An arginine, the very last residue of the target chain, sits at the site we are going to look at, alongside strands that mix acidic and hydrophobic side chains. The target is a bacterial CdiA-CT RNase A domain-containing protein from Acidobacteriota, and our binder is a nanobody.

Here is the target: MRLLRRFTLFATLALMLASCSAPPEQRTSPTPLTRESATLRDLSQDEAAGGHTLRKHVGRTDDDLRQRLARERNISAASTYTDRPTAEQAVGAALQQDRSQITAWLNRSGGHPNLVLDYHAPQPVGRTLRRGASTPEPCNQATIVLKYDGASDYHVLTSYPECR

And here is the starting nanobody: QVQLVESVGGLVQPGDSLRLSCAASGPTFSTYNMAWFRQVPGKEREFVSHISTKGSTKYADSVEGRFTISRDSAKRTVYLQMNTLAPEDTAAYYCAAQYPWVLNIYGAEVYVSWGQGTLVTVSS

The two are predicted to dock like this:
């Protein structure tokens, strides 16, 4: 029977040893989830440290994106996160995903050039307007730039959706 | 981590040529896009030129047609050939590396490794 295959795999738990009566359904206590879920990044703290994610890349209108492209001739695209909760979730997830790389960067000897992270979300986090395009396109990829602040500290200098 | 060292720059006359090189150390030179930036005192670093891992190039308008970026993977070196130099080209020149998946090639903030800089002076 198909259910018996899966039950056999579960049977390595000596959990059932003592007073084994077989209730019709057995639940092990839920294992606490490992804190692998991203903690939301409070980007206002990063902004106070000199970052510009919230003011440049969050909740911008299509007209804001067009105006940015017109004003900044040396960029190939303008992008925005949908809203602040989306940005803080994406940045938080990226920082969690790349914790080892960030730690190695913080602990390196010598200088600390900016650290640039690549995050791929399961769903769009915002949209990108490429130079020459008429409408922004949904985007599920993001760039996160970290700046070293000394004493093993850093802030998010900027983050934005960036699709390739 | 890639480490970058520029060649010694120089003092030249208007119309002269100069070639800068940037030697990379570390195992992954071929996996970086490379760029040159320059900086005049009191101003921010300015994009000069970019070359992708596949050899595609981009130039700032002010240098296009005069400067040429190239790379040599066997020597782990990126070059900037600067022709027809003018006093406005006087600056500290920096080589820099970025990951190839980054679409923004123009902003200094997206570069993860930098050389120490080398001064080029074009007398006026």
């Amino acid at each position: 029977m198909r259910l018996l295959r899966r039950f056999t795999l579960f049977a390595t738990l000596a959990l059932m040893l003592a007073s084994c009566s077989a209730p019709p359904e057995q639940r092990t206590s839920p294992t606490p989830l490992t804190r692998e879920s991203a903690t939301l990044r409070d980007l206002s703290q990063d902004e106070a440290a000199g970052g510009h994610t919230l003011r440049k890349h969050v909740g911008r209108t299509d007209d804001d994106l067009r105006q940015r492209l017109a004003r900044e001739r040396n960029i190939s695209a303008a992008s925005t996160y949908t809203d602040r909760p989306t940005a803080e979730q994406a940045v938080g997830a990226a920082l969690q995903q790349d914790r080892s790389q960030i730690t190695a960067w913080l602990n390196r000897s010598g200088g600390h050039p900016n650290l640039v992270l690549d995050y791929h979300a399961p769903q769009p986090v915002g949209r990108t307007l490429r130079r020459g395009a008429s409408t922004p396109e949904p985007c599920n990829q993001a760039t996160i730039v970290l700046k070293y602040d000394g004493a093993s500290d850093y802030h998010v200098l900027t983050s934005y959706p960036e699709c390739r | 981590q890639v480490q970058l060292v520029e060649s010694v720059g120089g003092l030249v006359q208007p119309g002269d040529s100069l070639r800068l090189s940037c030697a990379a150390s570390g195992p992954t030179f071929s996996t970086y896009n490379m760029a040159w930036f320059r900086q005049v005192p009191g101003k921010e670093r300015e994009f000069v030129s970019h070359i992708s891992t596949k050899g595609s190039t981009k130039y700032a308008d002010s240098v296009e047609g005069r400067f040429t970026i190239s790379r040599d993977s066997a020597k782990r070196t990126v070059y900037l050939q600067m022709n027809t130099l003018a006093p406005e080209d006087t600056a500290a020149y920096y080589c820099a590396a970025q990951y190839p998946w980054v679409l923004n090639i123009y902003g200094a903030e997206v570069y993860v490794s930098w050389g120490q800089g080398t001064l080029v002076t074009v007398s006026s």

Every structure and outcome here comes from computation, and no affinity has been measured. Residues are numbered sequentially along each chain, without an antibody numbering scheme.

At the start, the nanobody meets the target through CDR3. Its W101 rests against target D118 and R164, its L103 against E162 and R164, its Y106 against N74, and its V112 against V116. The binder's backbone adds hydrogen bonds from W101 to target R164, from L103 and N104 to E162, and from E109 to N114. Each mutant is made from, and compared with, the best design so far, which we'll call the current lead.

## Mutant 1: L103Q

Consider L103Q in CDR3, which is predicted to improve binding. Glutamine keeps the leucine's backbone hydrogen bond and packing with target E162, gives up the contact with R164, and adds a hydrogen bond to the backbone of target C163. Binder W101 loses its backbone bond to R164. An amide probably suits this polar end of the target better than a hydrocarbon does. We carry Q103 forward.

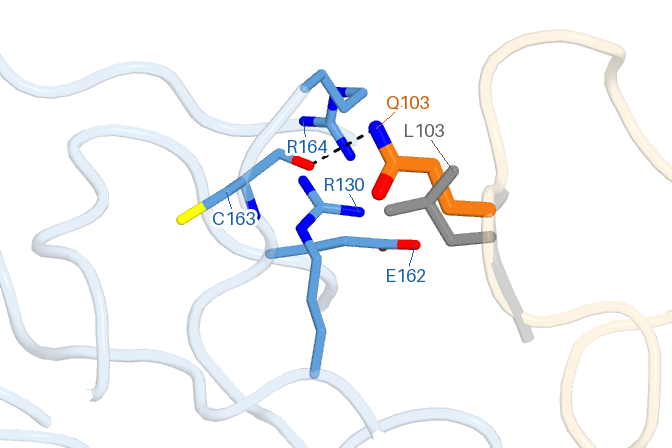
L103Q, with the old side chain in gray, the new one in orange, and target R130, E162, C163 and R164 in blue. Dashes in these pictures mark polar contacts in a single prediction; the description keeps to bonds found in a majority of the models.

## Mutant 2: Q103R

In terms of predicted binding, Q103R makes the nanobody far inferior to the current lead. Glutamine engages target E162 and C163, whereas with arginine the binder cannot be placed reliably. You might expect a salt bridge to E162, but the longer, positive side chain may fit poorly so near target R164. We keep Q103.

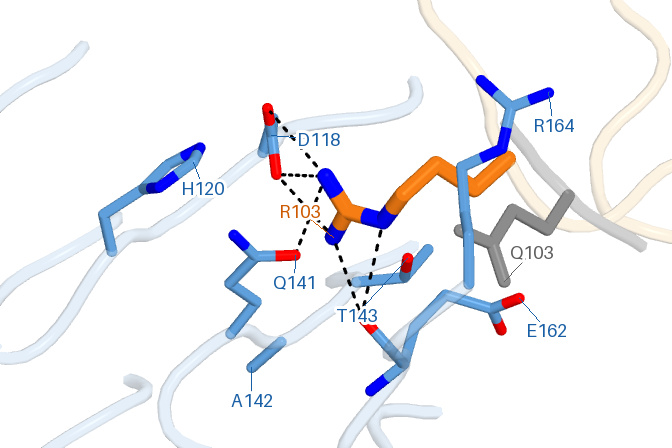
Q103R, with target residues including D118, T143, E162 and R164.

## Mutant 3: N104S

Against this target, the CDR3 mutant N104S is modelled as a much worse binder than the current lead. Asparagine bonds to target E162 through its backbone, and the serine version has no dependable pose. Serine could offer the same backbone bond, so that contact doesn't explain the loss, though shorter reach may matter.

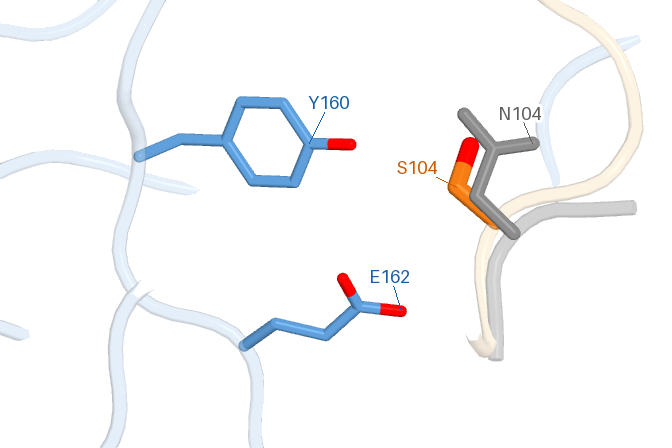
N104S beside target Y160 and E162.

## Mutant 4: Y106F and E109L

Carrying Y106F and E109L in CDR3, the nanobody is expected to bind far worse than the current lead. Beforehand, Y106 only grazes target N74 and S76, and E109 makes a backbone hydrogen bond to target N114. Afterwards, the binder's placement is uncertain. A hydroxyl and a negative charge go together, so this mutant alone cannot tell us which matters.

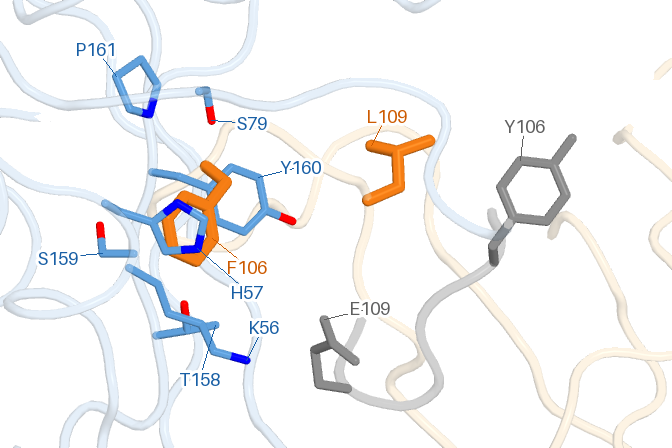
Y106F and E109L laid onto the earlier design's pose, with target residues including K56, H57, S79 and Y160.

## Mutant 5: T53V and P100A

Now consider T53V in CDR2 with P100A in CDR3, which together improve computed binding. Neither position holds a steady contact with the target, before or after, so the contacts offer no explanation. Replacing proline could relax the loop, and valine could alter packing within the nanobody, but we can't credit either separately. Both changes join the current lead.

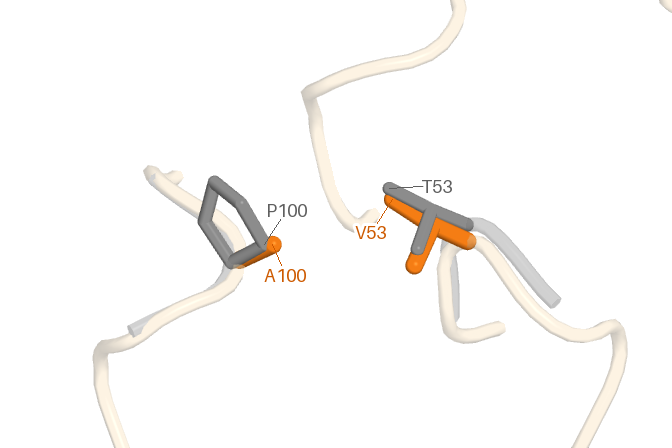
T53V and P100A, with no target residue near enough to draw.

## Mutant 6: Q103L

As far as predicted binding goes, Q103L leaves the nanobody far behind the current lead. Restoring leucine brings back its packing against target R164, along with the backbone bond from binder W101 to that arginine. It also removes the hydrogen bond to target C163. Having seen this exchange in both directions, we can infer that glutamine's polar contact is worth more than those R164 contacts.

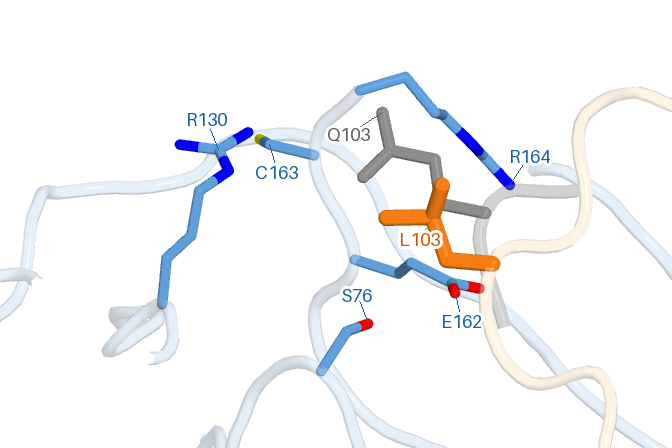
Q103L among target S76, R130, E162, C163 and R164.

## Mutant 7: E109L

For this target, the E109L mutant is a far poorer predicted binder than the current lead. Glutamate's backbone bond to target N114 gives way to a complex with no trustworthy arrangement. So this change is damaging even with binder Y106 intact. A backbone contact doesn't tell us why, although the loop may need a charged or polar side chain here.

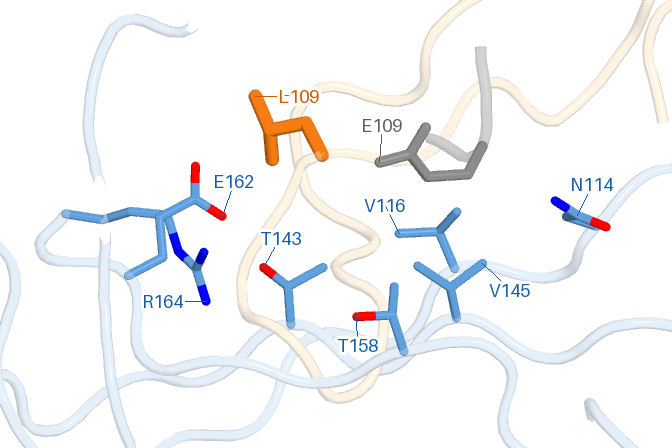
E109L laid onto the earlier design's pose, with target residues including N114, V116 and V145.

## Mutant 8: W101H

With W101H in CDR3, the nanobody is predicted to bind much more weakly than the current lead. The tryptophan by now lies across target V116, L117, D118 and R164, while histidine yields no reliable pose. Its smaller, more polar ring probably cannot cover both that strand and the terminal arginine.

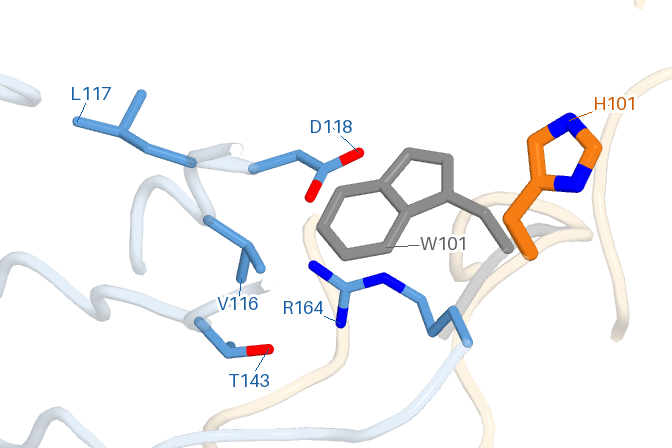
W101H laid onto the earlier design's pose, with target V116, L117, D118, T143 and R164.

## Mutant 9: Y99R and Y111F

Take Y99R with Y111F, both in CDR3, which sharply worsen predicted binding. In the current lead, Y99 brushes target Q101 and V116, and Y111 brushes target N114. The mutant cannot be positioned with confidence. Such light contacts hardly explain the loss, and we can't separate the added charge from the missing ring or hydroxyl. Both tyrosines stay.

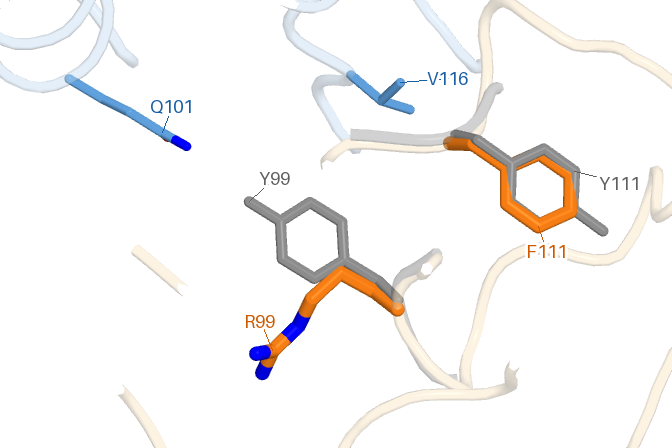
Y99R and Y111F laid onto the earlier design's pose, with target Q101 and V116.

## Mutant 10: E109F

In terms of modelled binding, E109F makes the nanobody greatly inferior to the current lead. Again we go from a backbone bond with target N114 to an uncertain complex. An aliphatic and an aromatic replacement now fare alike, which suggests that this position tolerates hydrophobic side chains poorly.

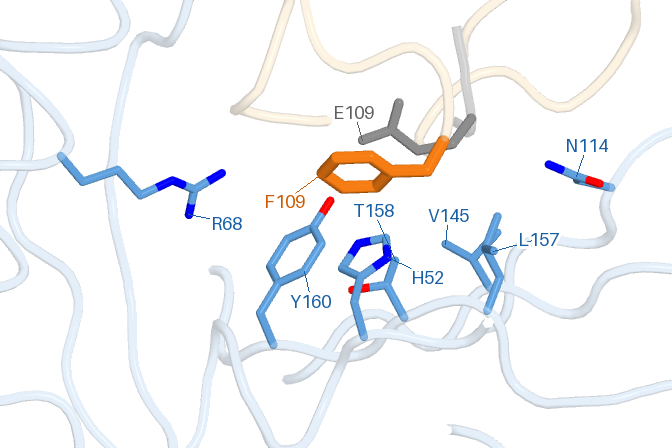
E109F, with target residues including N114, V145, L157 and Y160.

## Mutant 11: W101N

Regarding the target, the W101N mutant is computed to be a far worse binder than the current lead. Tryptophan's broad contact with target V116 through D118 and R164 is replaced by no convincing pose. As with histidine, the likely trouble is that a small polar group cannot stand in for a large, flat ring system.

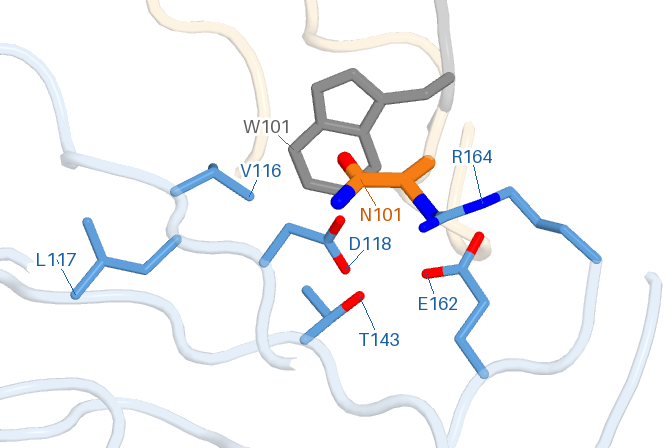
W101N, with target residues including V116, L117, D118 and R164.

## Mutant 12: S113Y

Carrying S113Y at the end of CDR3, the nanobody is expected to bind much worse than the current lead. Serine just reaches target P113, whereas tyrosine finds no lasting partner. Binder Y106 does gain packing against target I75, so the contacts don't account for the drop. Perhaps the extra bulk disturbs the base of the loop.

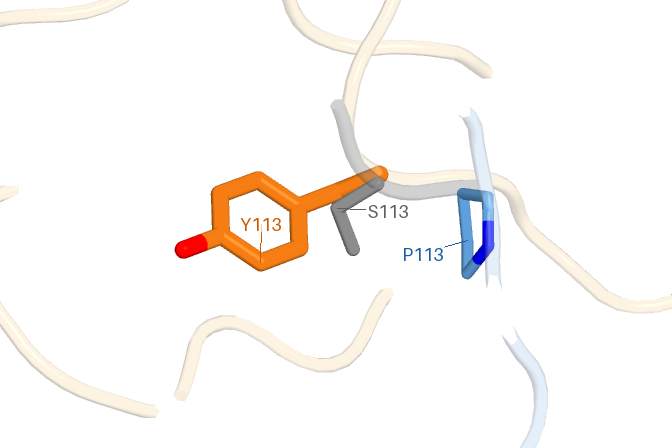
Binder change S113Y, with target P113.

## Mutant 13: V112T

Consider V112T in CDR3, which leaves predicted binding about where it is. Valine leans on target V116, while the similarly shaped threonine instead hydrogen-bonds to the backbone of target N114. The polar gain seems to offset the hydrophobic loss. With no clear advantage, the current lead keeps valine.

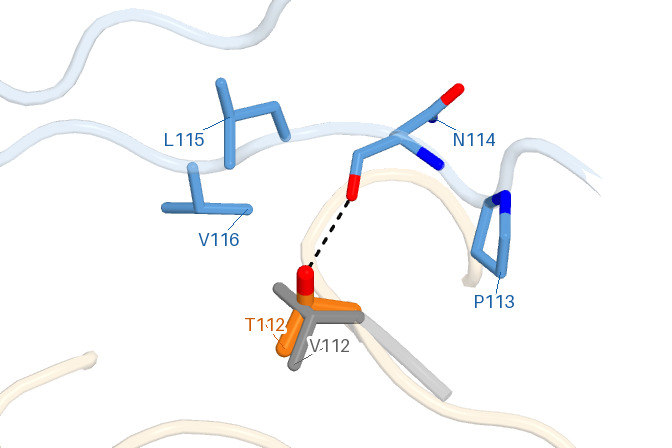
V112T beside target P113, N114, L115 and V116.

## Mutant 14: Y106V

In terms of expected binding, Y106V makes the nanobody inferior to the current lead. Both side chains sit against target N74, so no lost partner explains the result. Tyrosine may simply offer this target loop a broader surface than valine can. We keep Y106.

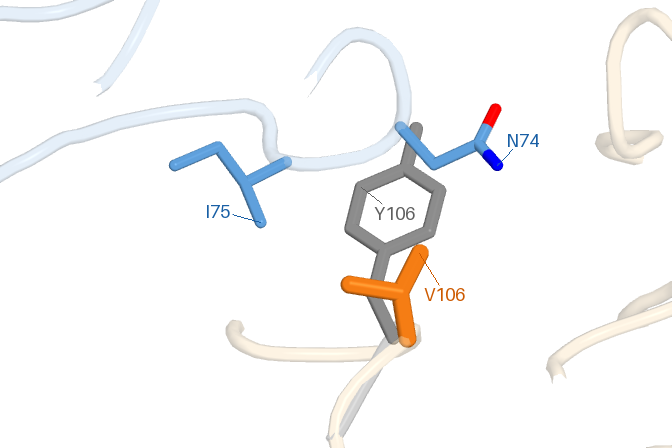
Y106V near target N74 and I75, with the old binder laid onto the new pose.

## Mutant 15: N104Q

Against this target, the N104Q mutant is a better predicted binder than the current lead. At this stage the asparagine only skims target Y160 and E162. Glutamine hydrogen-bonds to the backbones of target S76 and A77 and packs against S76 and Y160, while binder Y106 gains contact with target I75. One extra methylene apparently brings the amide within reach, which also fits the poor showing of the shorter serine. We carry Q104 forward.

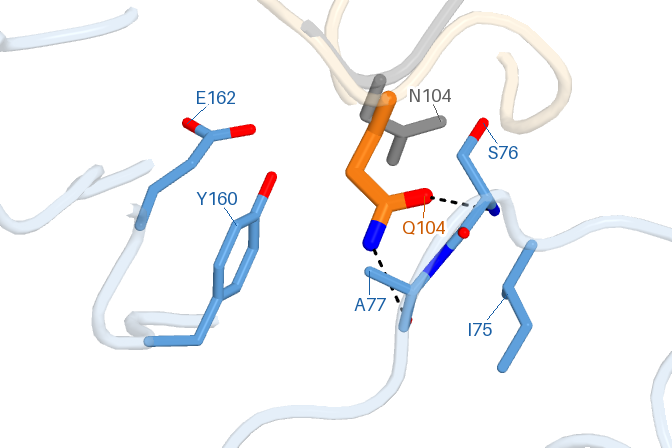
N104Q among target I75, S76, A77, Y160 and E162.

## Mutant 16: Y106V and V112I

With Y106V and V112I, the nanobody is modelled to bind far worse than the current lead. Position 106 still meets target N74 and I75, and position 112 still meets target V116. But binder Q104 loses its hydrogen bonds to the S76 and A77 backbones, and a new backbone bond from binder Q103 to S76 apparently fails to compensate. The damage may therefore be indirect, and we can't assign it to either change alone.

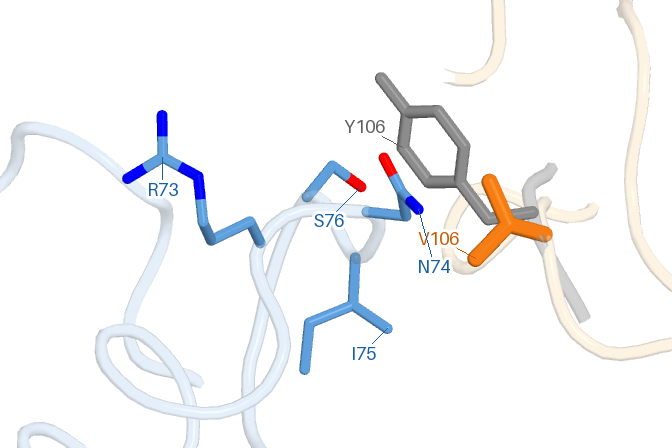
The Y106V change, with target R73, N74, I75 and S76.

## Mutant 17: Y106V and V110F

Take Y106V with V110F, both in CDR3, which greatly worsen computed binding. Position 106 keeps target N74 but loses I75. V110 lightly touches target V116, V145 and Y160, whereas phenylalanine presses against V145 and L157, and the whole pose shifts.

Binder Y99 gains packing with target V116, and binder K58 bonds to the backbone of target R73, bringing two positive charges close. Meanwhile binder W101 loses target V116 and L117, and binder Q103 loses its backbone bond to E162. Together the changes seem to buy new hydrophobic contact at the expense of established anchors, and neither is kept.

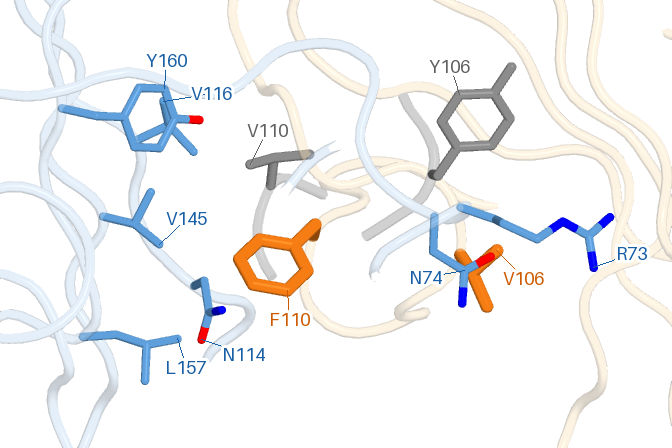
Y106V and V110F, with target residues including R73, N74, V116, V145 and L157.

## What the target wants

The best design overall is mutant 15, which carries T53V, P100A, L103Q and N104Q. It is predicted to bind far better than the starting nanobody, and its interface is modelled with confidence.

Here is its sequence: QVQLVESVGGLVQPGDSLRLSCAASGPTFSTYNMAWFRQVPGKEREFVSHISVKGSTKYADSVEGRFTISRDSAKRTVYLQMNTLAPEDTAAYYCAAQYAWVQQIYGAEVYVSWGQGTLVTVSS

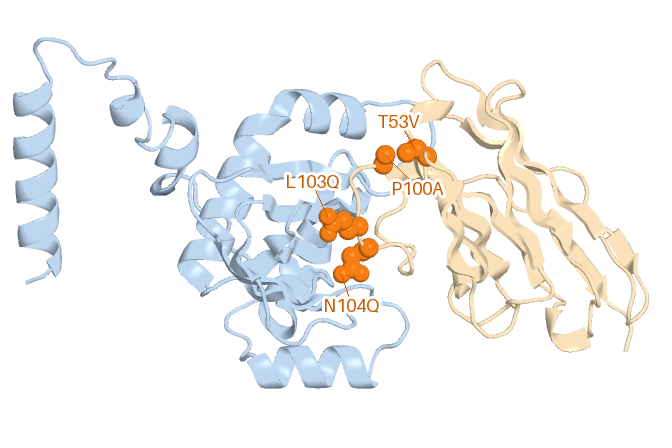
The whole final complex, with the target in pale blue, the binder in pale orange, and side chains that differ from the start as orange spheres.

The predictions favor an interface carried by CDR3, with aromatic rings for packing and amides that reach the target's backbone. They prefer tryptophan at binder position 101, spanning target V116 through D118 and R164, and tyrosine over valine at 106, against target N74 and I75. They favor glutamine at 103, meeting target E162 and C163, and again at 104, reaching target S76, A77 and Y160.

Binder position 109, whose backbone bonds to target N114, does best as glutamate among the residues tried, while 112 accepts valine or threonine. V53 and A100 help as a pair without steadily touching the target.

The predictions argue against small polar replacements at binder position 101, leucine or arginine at 103, a short side chain at 104, hydrophobic residues at 109, and tyrosine at 113. They also disfavor Y99R with Y111F, and valine at 106 combined with extra bulk at 110 or 112, where the changed residues still touch the target but the neighboring glutamines lose hydrogen bonds.